# Fitting a nanobody to a SnoaL-like protein

Burying a greasy side chain is usually rewarding, while burying a polar one means replacing the water it gives up. Our site, on a bacterial SnoaL-like domain-containing protein, poses both problems at once: polar groups sit among leucines, isoleucines, methionines and phenylalanines. Every structure and binding outcome here is computed, not measured.

The target: MSTEQLMQRFAAALETDISILKELCSENCKLWHSNDNVWMEQRPALEAFMVAQQAGMIPKFDEVRTMATANGFLAQTSLTMPKIGKIHALQLMTVKDGRISSIEEYIGPEMDLAARLAEA

The starting nanobody: QVQLQESGGGLVQPGGSLRLSCAASGSNYIVYLMGWYRQAPGKQREQVATINLLRITNYADSVKGRFTISRDNAKNTVYLQMNSLKPEDTAVYYCNARSILTLFVLFDSWGQGTQVTVSS

Numbering runs sequentially along each chain, without an antibody scheme. Substitutions are always in the nanobody, and each mutant is built from and compared with the current lead, initially the starting sequence.

## T102V

Q: Does T102V, in CDR3, favor or disfavor binding?

A: It strongly favors predicted binding and becomes the current lead. Both side chains touch target I87, but valine replaces a hydroxyl with a methyl, probably a better match for that greasy neighbor. Binder F104 also gains target F49 and a backbone hydrogen bond to target E105, while binder V105 loses its bond to target H33.

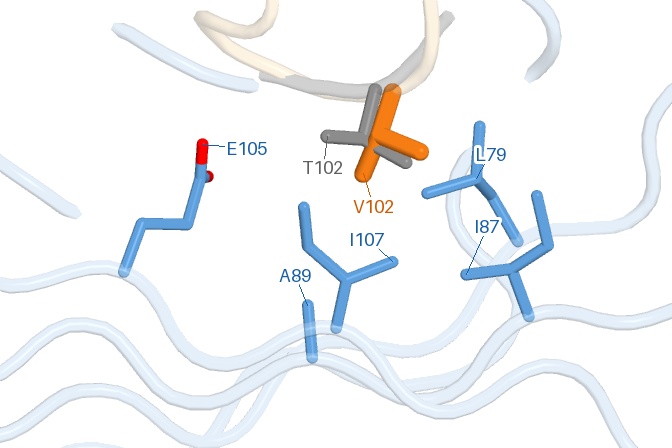
T102V near target L79, I87 and A89, with the old side chain gray, the new one orange and target residues blue. The close-ups each come from a single predicted structure, whose polar contacts are dashed; some don't hold up in repeat predictions, and the text doesn't count them.

## Y29G and I30V

Q: Does binding get better or worse with this CDR1 pair?

A: Better, the prediction says, and both carry forward. Position 29 only grazes the target either way. V30 keeps target A52 and M57 but loses M81. The contacts don't explain the gain, and neither substitution can claim it alone.

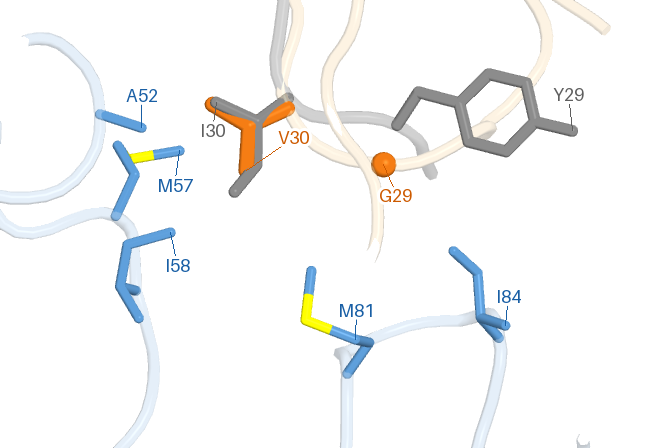
Y29G and I30V near target A52, M57, M81 and I84.

## L53W, I100E and F104V

Q: Does this mutant retain less affinity than the current lead?

A: Yes, far less is predicted, and no reliable binding arrangement emerges. In the current lead, L53 touches target A55, I100 meets target A48 and F49, and F104 rests against target L31, A45 and L46. Added bulk, a charge among nonpolar neighbors or the missing ring could each be responsible.

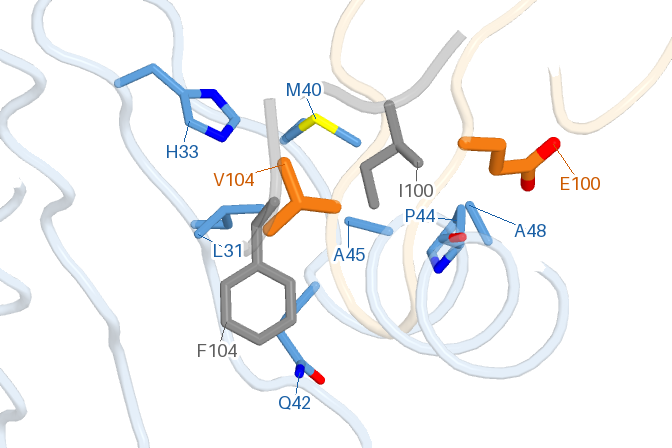
F104V and I100E laid onto the earlier design's pose, near target L31, H33, A45 and A48.

## L53I, L103R and V105A

Q: Is this combination worth pursuing for binding?

A: No, it is predicted to bind much worse. I53 keeps target A55, while A105 loses target I107. R103 adds hydrogen bonds to target T77 and Q91 and a salt bridge to target E105, but sits against the same greasy L14, F49 and F61 as the leucine did. Burying that charge may cost more than it returns, though the other substitutions could contribute.

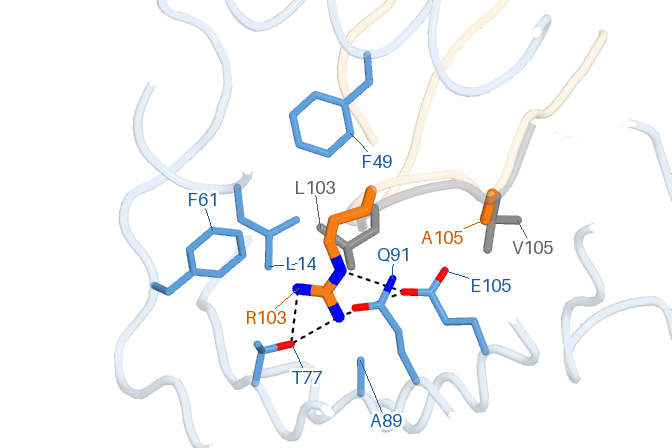
L103R and V105A, with target L14, F49, F61, Q91 and E105.

## V105T

Q: Is V105T going to bind the target worse?

A: No, it is expected to bind better and becomes the current lead. Valine touches target H33 and I107. Threonine keeps I107 and hydrogen-bonds to target E105 through both side chain and backbone. It likely succeeds by preserving valine's shape while giving the glutamate a partner.

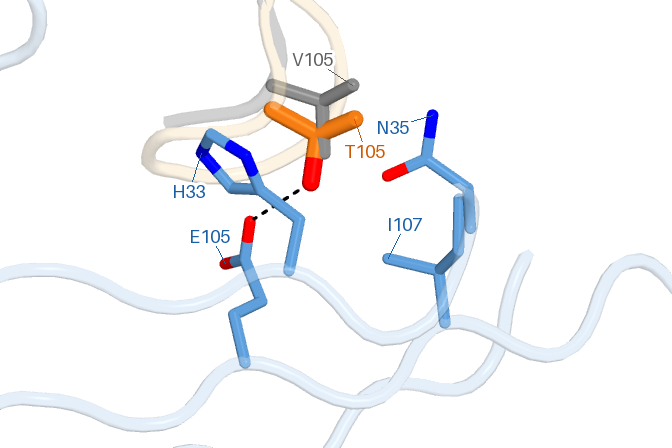
V105T near target H33, E105 and I107.

## I100F

Q: Does I100F help or hinder binding?

A: It hinders predicted binding, so I100 stays. The ring keeps target A48 and F49 and reaches A52 and I58, but binder V30 loses target A52 and M57. The larger CDR3 residue seems to crowd out CDR1.

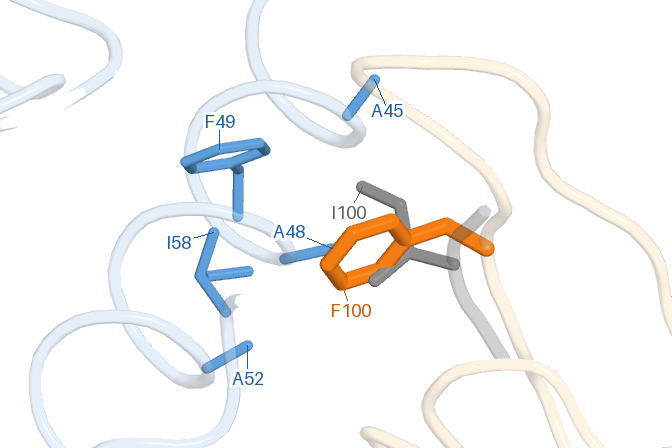
I100F near target A48, F49, A52 and I58.

## V30L

Q: Is binding better or worse with V30L?

A: Much worse, the prediction says, and it is dropped. Leucine keeps target M57 and adds I58 and M81, but gives up A52. Valine and isoleucine both branch right beside the backbone and both touch A52, so shape may matter more here than greasiness.

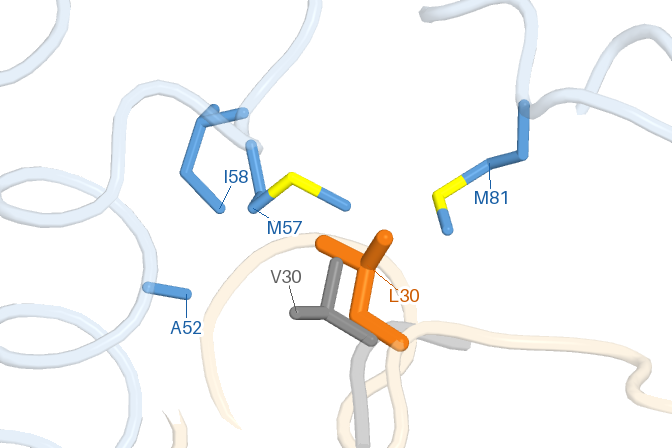
V30L near target A52, M57, I58 and M81.

## F104R

Q: Does F104R hold less affinity than the current lead?

A: Yes, its predicted affinity is far lower. Phenylalanine nestles among target L21, L31, A45, L46 and I103. Arginine keeps only L31 and A45 of these and forms a salt bridge with target E105, apparently poor compensation for leaving a hydrophobic pocket underfilled.

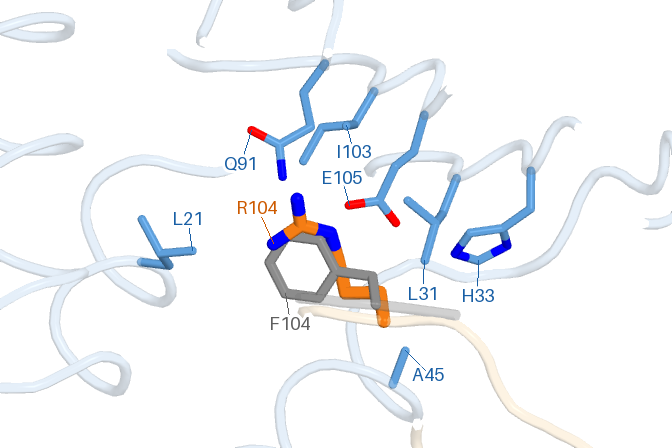
F104R near target L21, L31, A45, I103 and E105.

## N28S, V30I and V102P

Q: Are these substitutions worth pursuing together?

A: Yes, predicted binding improves and all three carry forward. Position 28 still just brushes target I84, while I30 regains target M81. P102 keeps target L79 and trades I87 and A89 for M81. Proline may also stiffen CDR3 helpfully, but the credit belongs to the group.

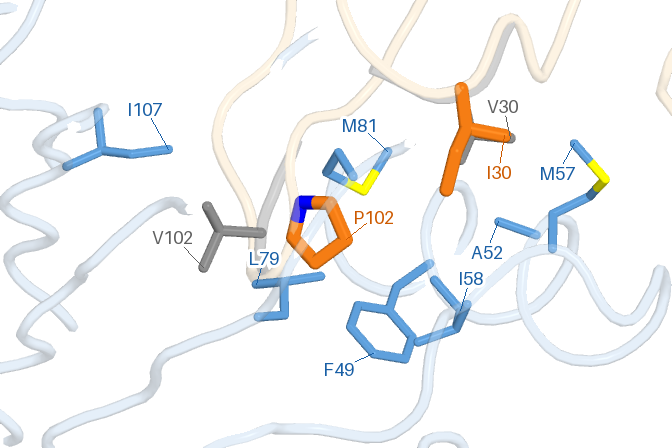
V102P and V30I near target A52, M57, L79 and M81.

## S28Y and L103I

Q: Will this pair bind worse?

A: No, about equally in the prediction, so the current lead stays. Y28 hardly meets target I84, much like serine. I103 retains leucine's contacts with target F10, L14, F49, F61 and Q91 and adds T77, suggesting that this pocket accepts either isomer.

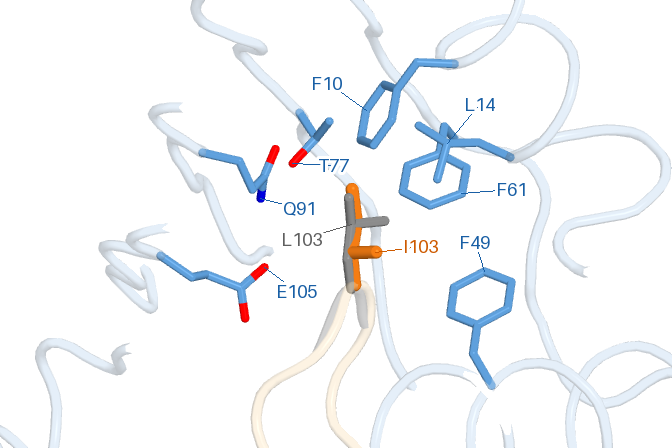
L103I among target F10, L14, F49, F61 and T77.

## P102T

Q: Does P102T favor or disfavor binding?

A: It disfavors computed binding, and proline stays. Threonine leaves target L79 and M81 for I87 and I107, and hydrogen-bonds to target E105. Even with that bond, it has now trailed both valine and proline, which suggests a nonpolar preference here.

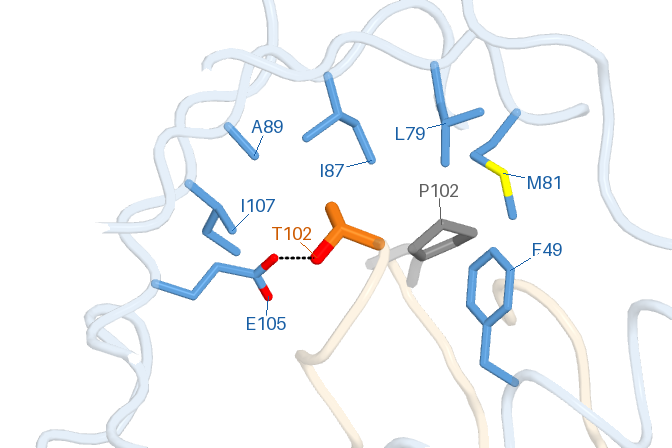
P102T near target L79, M81, I87, E105 and I107.

## L53N

Q: Is the hold on the target tighter or looser with L53N, in CDR2?

A: Far looser, by prediction. Leucine covers V51 and A55 on a target helix, whereas asparagine loses both and touches target M57 instead. An amide of similar size is probably a poor cover for this nonpolar patch.

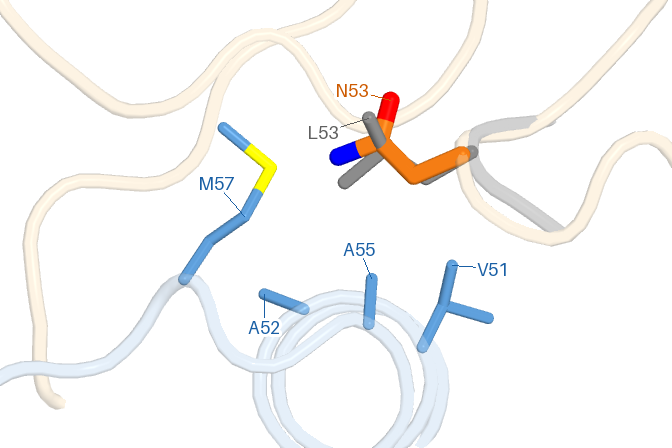
L53N near target V51, A55 and M57.

## G29L

Q: Does G29L retain less affinity?

A: Yes, much less is expected, and its placement on the target is uncertain. Glycine only skims target M81 and I84, so lost contacts explain little. The loop may need glycine's backbone freedom or lack room for a large side chain, which would also fit the earlier gain when tyrosine was removed.

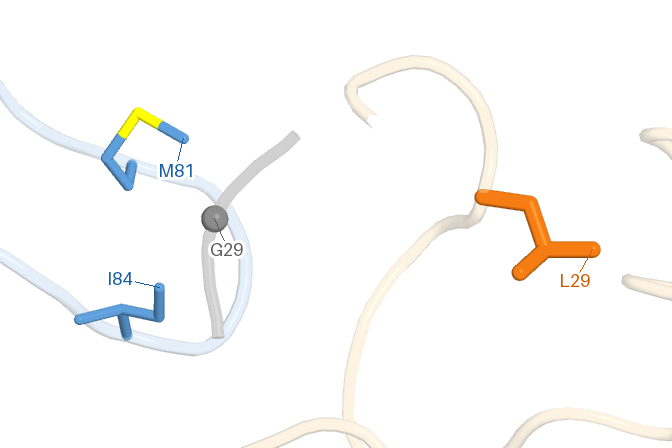
G29L laid onto the earlier design's pose, near target M81 and I84.

## L101R, P102I and L106N

Q: Is this CDR3 mutant worth pursuing?

A: No, modelled binding is far weaker. R101 loses leucine's hold on target I87 and I107, and I102 moves there from target L79 and M81. N106 loses target M40 and scarcely reaches A45. Replacing greasy leucines with polar residues is a plausible cause, but the effects can't be separated.

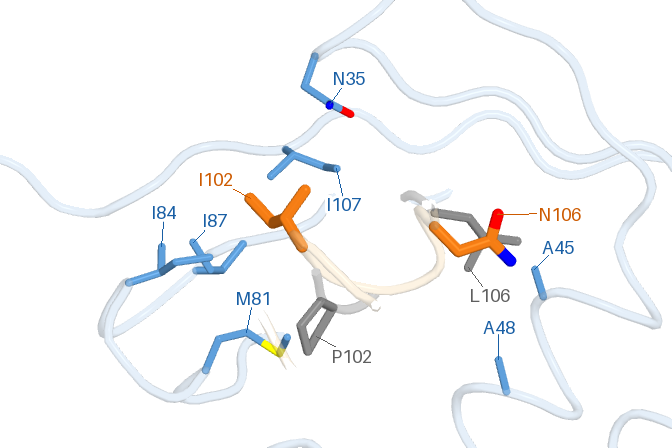
P102I and L106N, with the old binder laid onto the new pose, near target A45, M81, I87 and I107.

## L103I, F104R and F107Q

Q: Is this mutant going to bind worse?

A: Yes, predicted binding falls sharply. Binder I103 leaves its pocket for target I87, E105 and I107. R104 forms a salt bridge with target E105 but keeps only F49 from the ring's pocket. Q107 loses a faint touch on target N35. F104R is the main suspect, having done comparable harm alone.

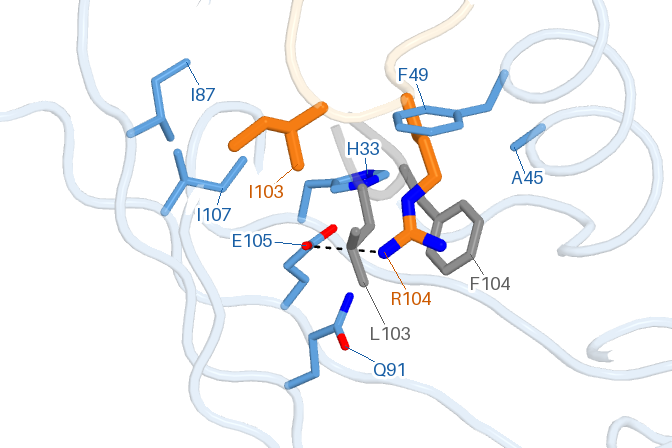
F104R and L103I near target F49, I87, E105 and I107.

## S28K and F104Y

Q: Does this pair help or hinder binding?

A: It greatly hinders predicted binding. K28 settles against target I84. Y104 keeps its backbone hydrogen bonds but loses target L46 and I103, while binder L103 loses target F10 and L14. The pocket may not accommodate the added hydroxyl, although lysine's share is unknown.

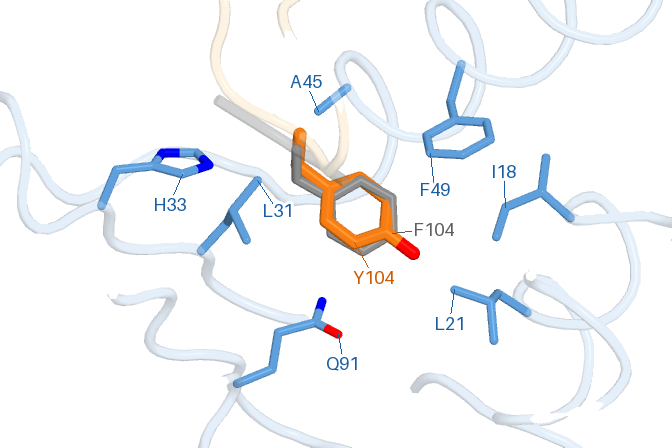
F104Y near target L21, L31, A45 and F49.

## S28R, I30V and F107I

Q: Does binding get better or worse with these substitutions?

A: It is predicted to get worse, so none is kept. R28 remains peripheral to target I84, V30 loses target M81, and binder I107 makes no lasting contact where phenylalanine brushed target N35. Binder L103 also loses target F10 and its backbone bond to target E105. No single cause stands out.

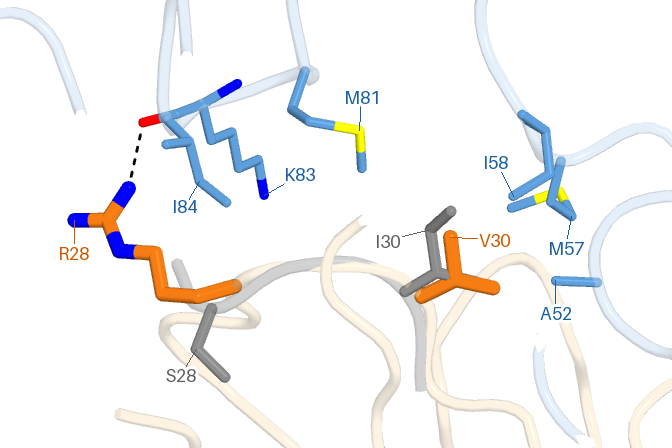
I30V and S28R near target A52, M57, M81 and I84.

## L54F and T105N

Q: Does this pair retain less affinity?

A: Yes, far less in the prediction. F54 keeps target Q54 and A55 and adds V51. N105 turns to target H33 and hydrogen-bonds to target N35, abandoning E105 and I107. Losing threonine's pairing may explain the drop, though L54F could contribute.

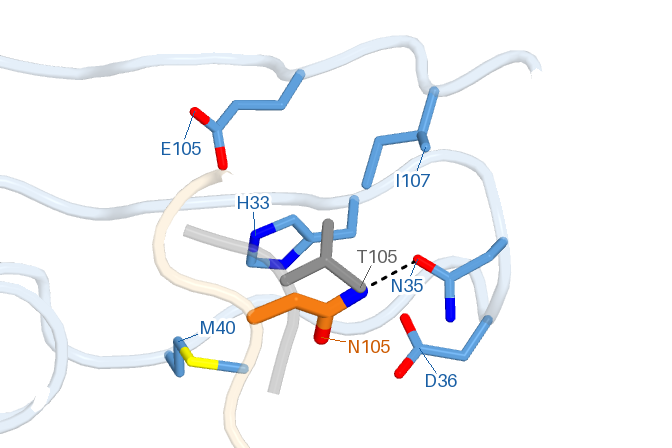
T105N near target H33, N35, E105 and I107.

## The resulting design

The best design overall comes from the N28S, V30I and V102P mutant. It differs from the start by N28S, Y29G, T102P and V105T, and is predicted to bind far better, with a confidently modelled interface.

Its sequence: QVQLQESGGGLVQPGGSLRLSCAASGSSGIVYLMGWYRQAPGKQREQVATINLLRITNYADSVKGRFTISRDNAKNTVYLQMNSLKPEDTAVYYCNARSILPLFTLFDSWGQGTQVTVSS

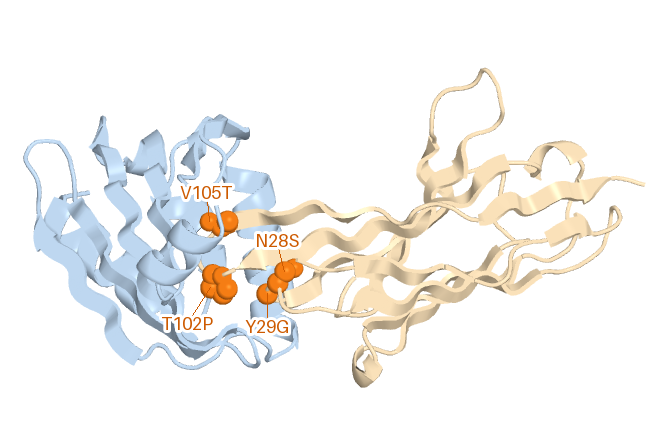
The final complex, with the target pale blue, the binder pale orange and side chains that differ from the start as orange spheres.

## What this target wants

The predictions favor a mostly hydrophobic CDR3. Binder F104 fills the pocket around target L21, L31, L46 and F49, while leucine, or apparently isoleucine, at binder position 103 meets target F10, L14 and F61. Around them, the favored binder residues are isoleucine at 100, proline or valine at 102, and the original leucines at 101 and 106, though those leucines are never changed alone.

Polarity is favored at binder T105, whose hydroxyl pairs with target E105 alongside backbone hydrogen bonds from binder positions 103 to 105. Outside CDR3, the predictions favor glycine at binder position 29, isoleucine or valine at 30, and leucine at 53.

They argue against charges in the hydrophobic pockets, even with a salt bridge on offer, and against polar residues at binder positions 53 and 102. They also disfavor leucine at 29 or 30 and phenylalanine at 100: reaching more of this target does not ensure better predicted binding.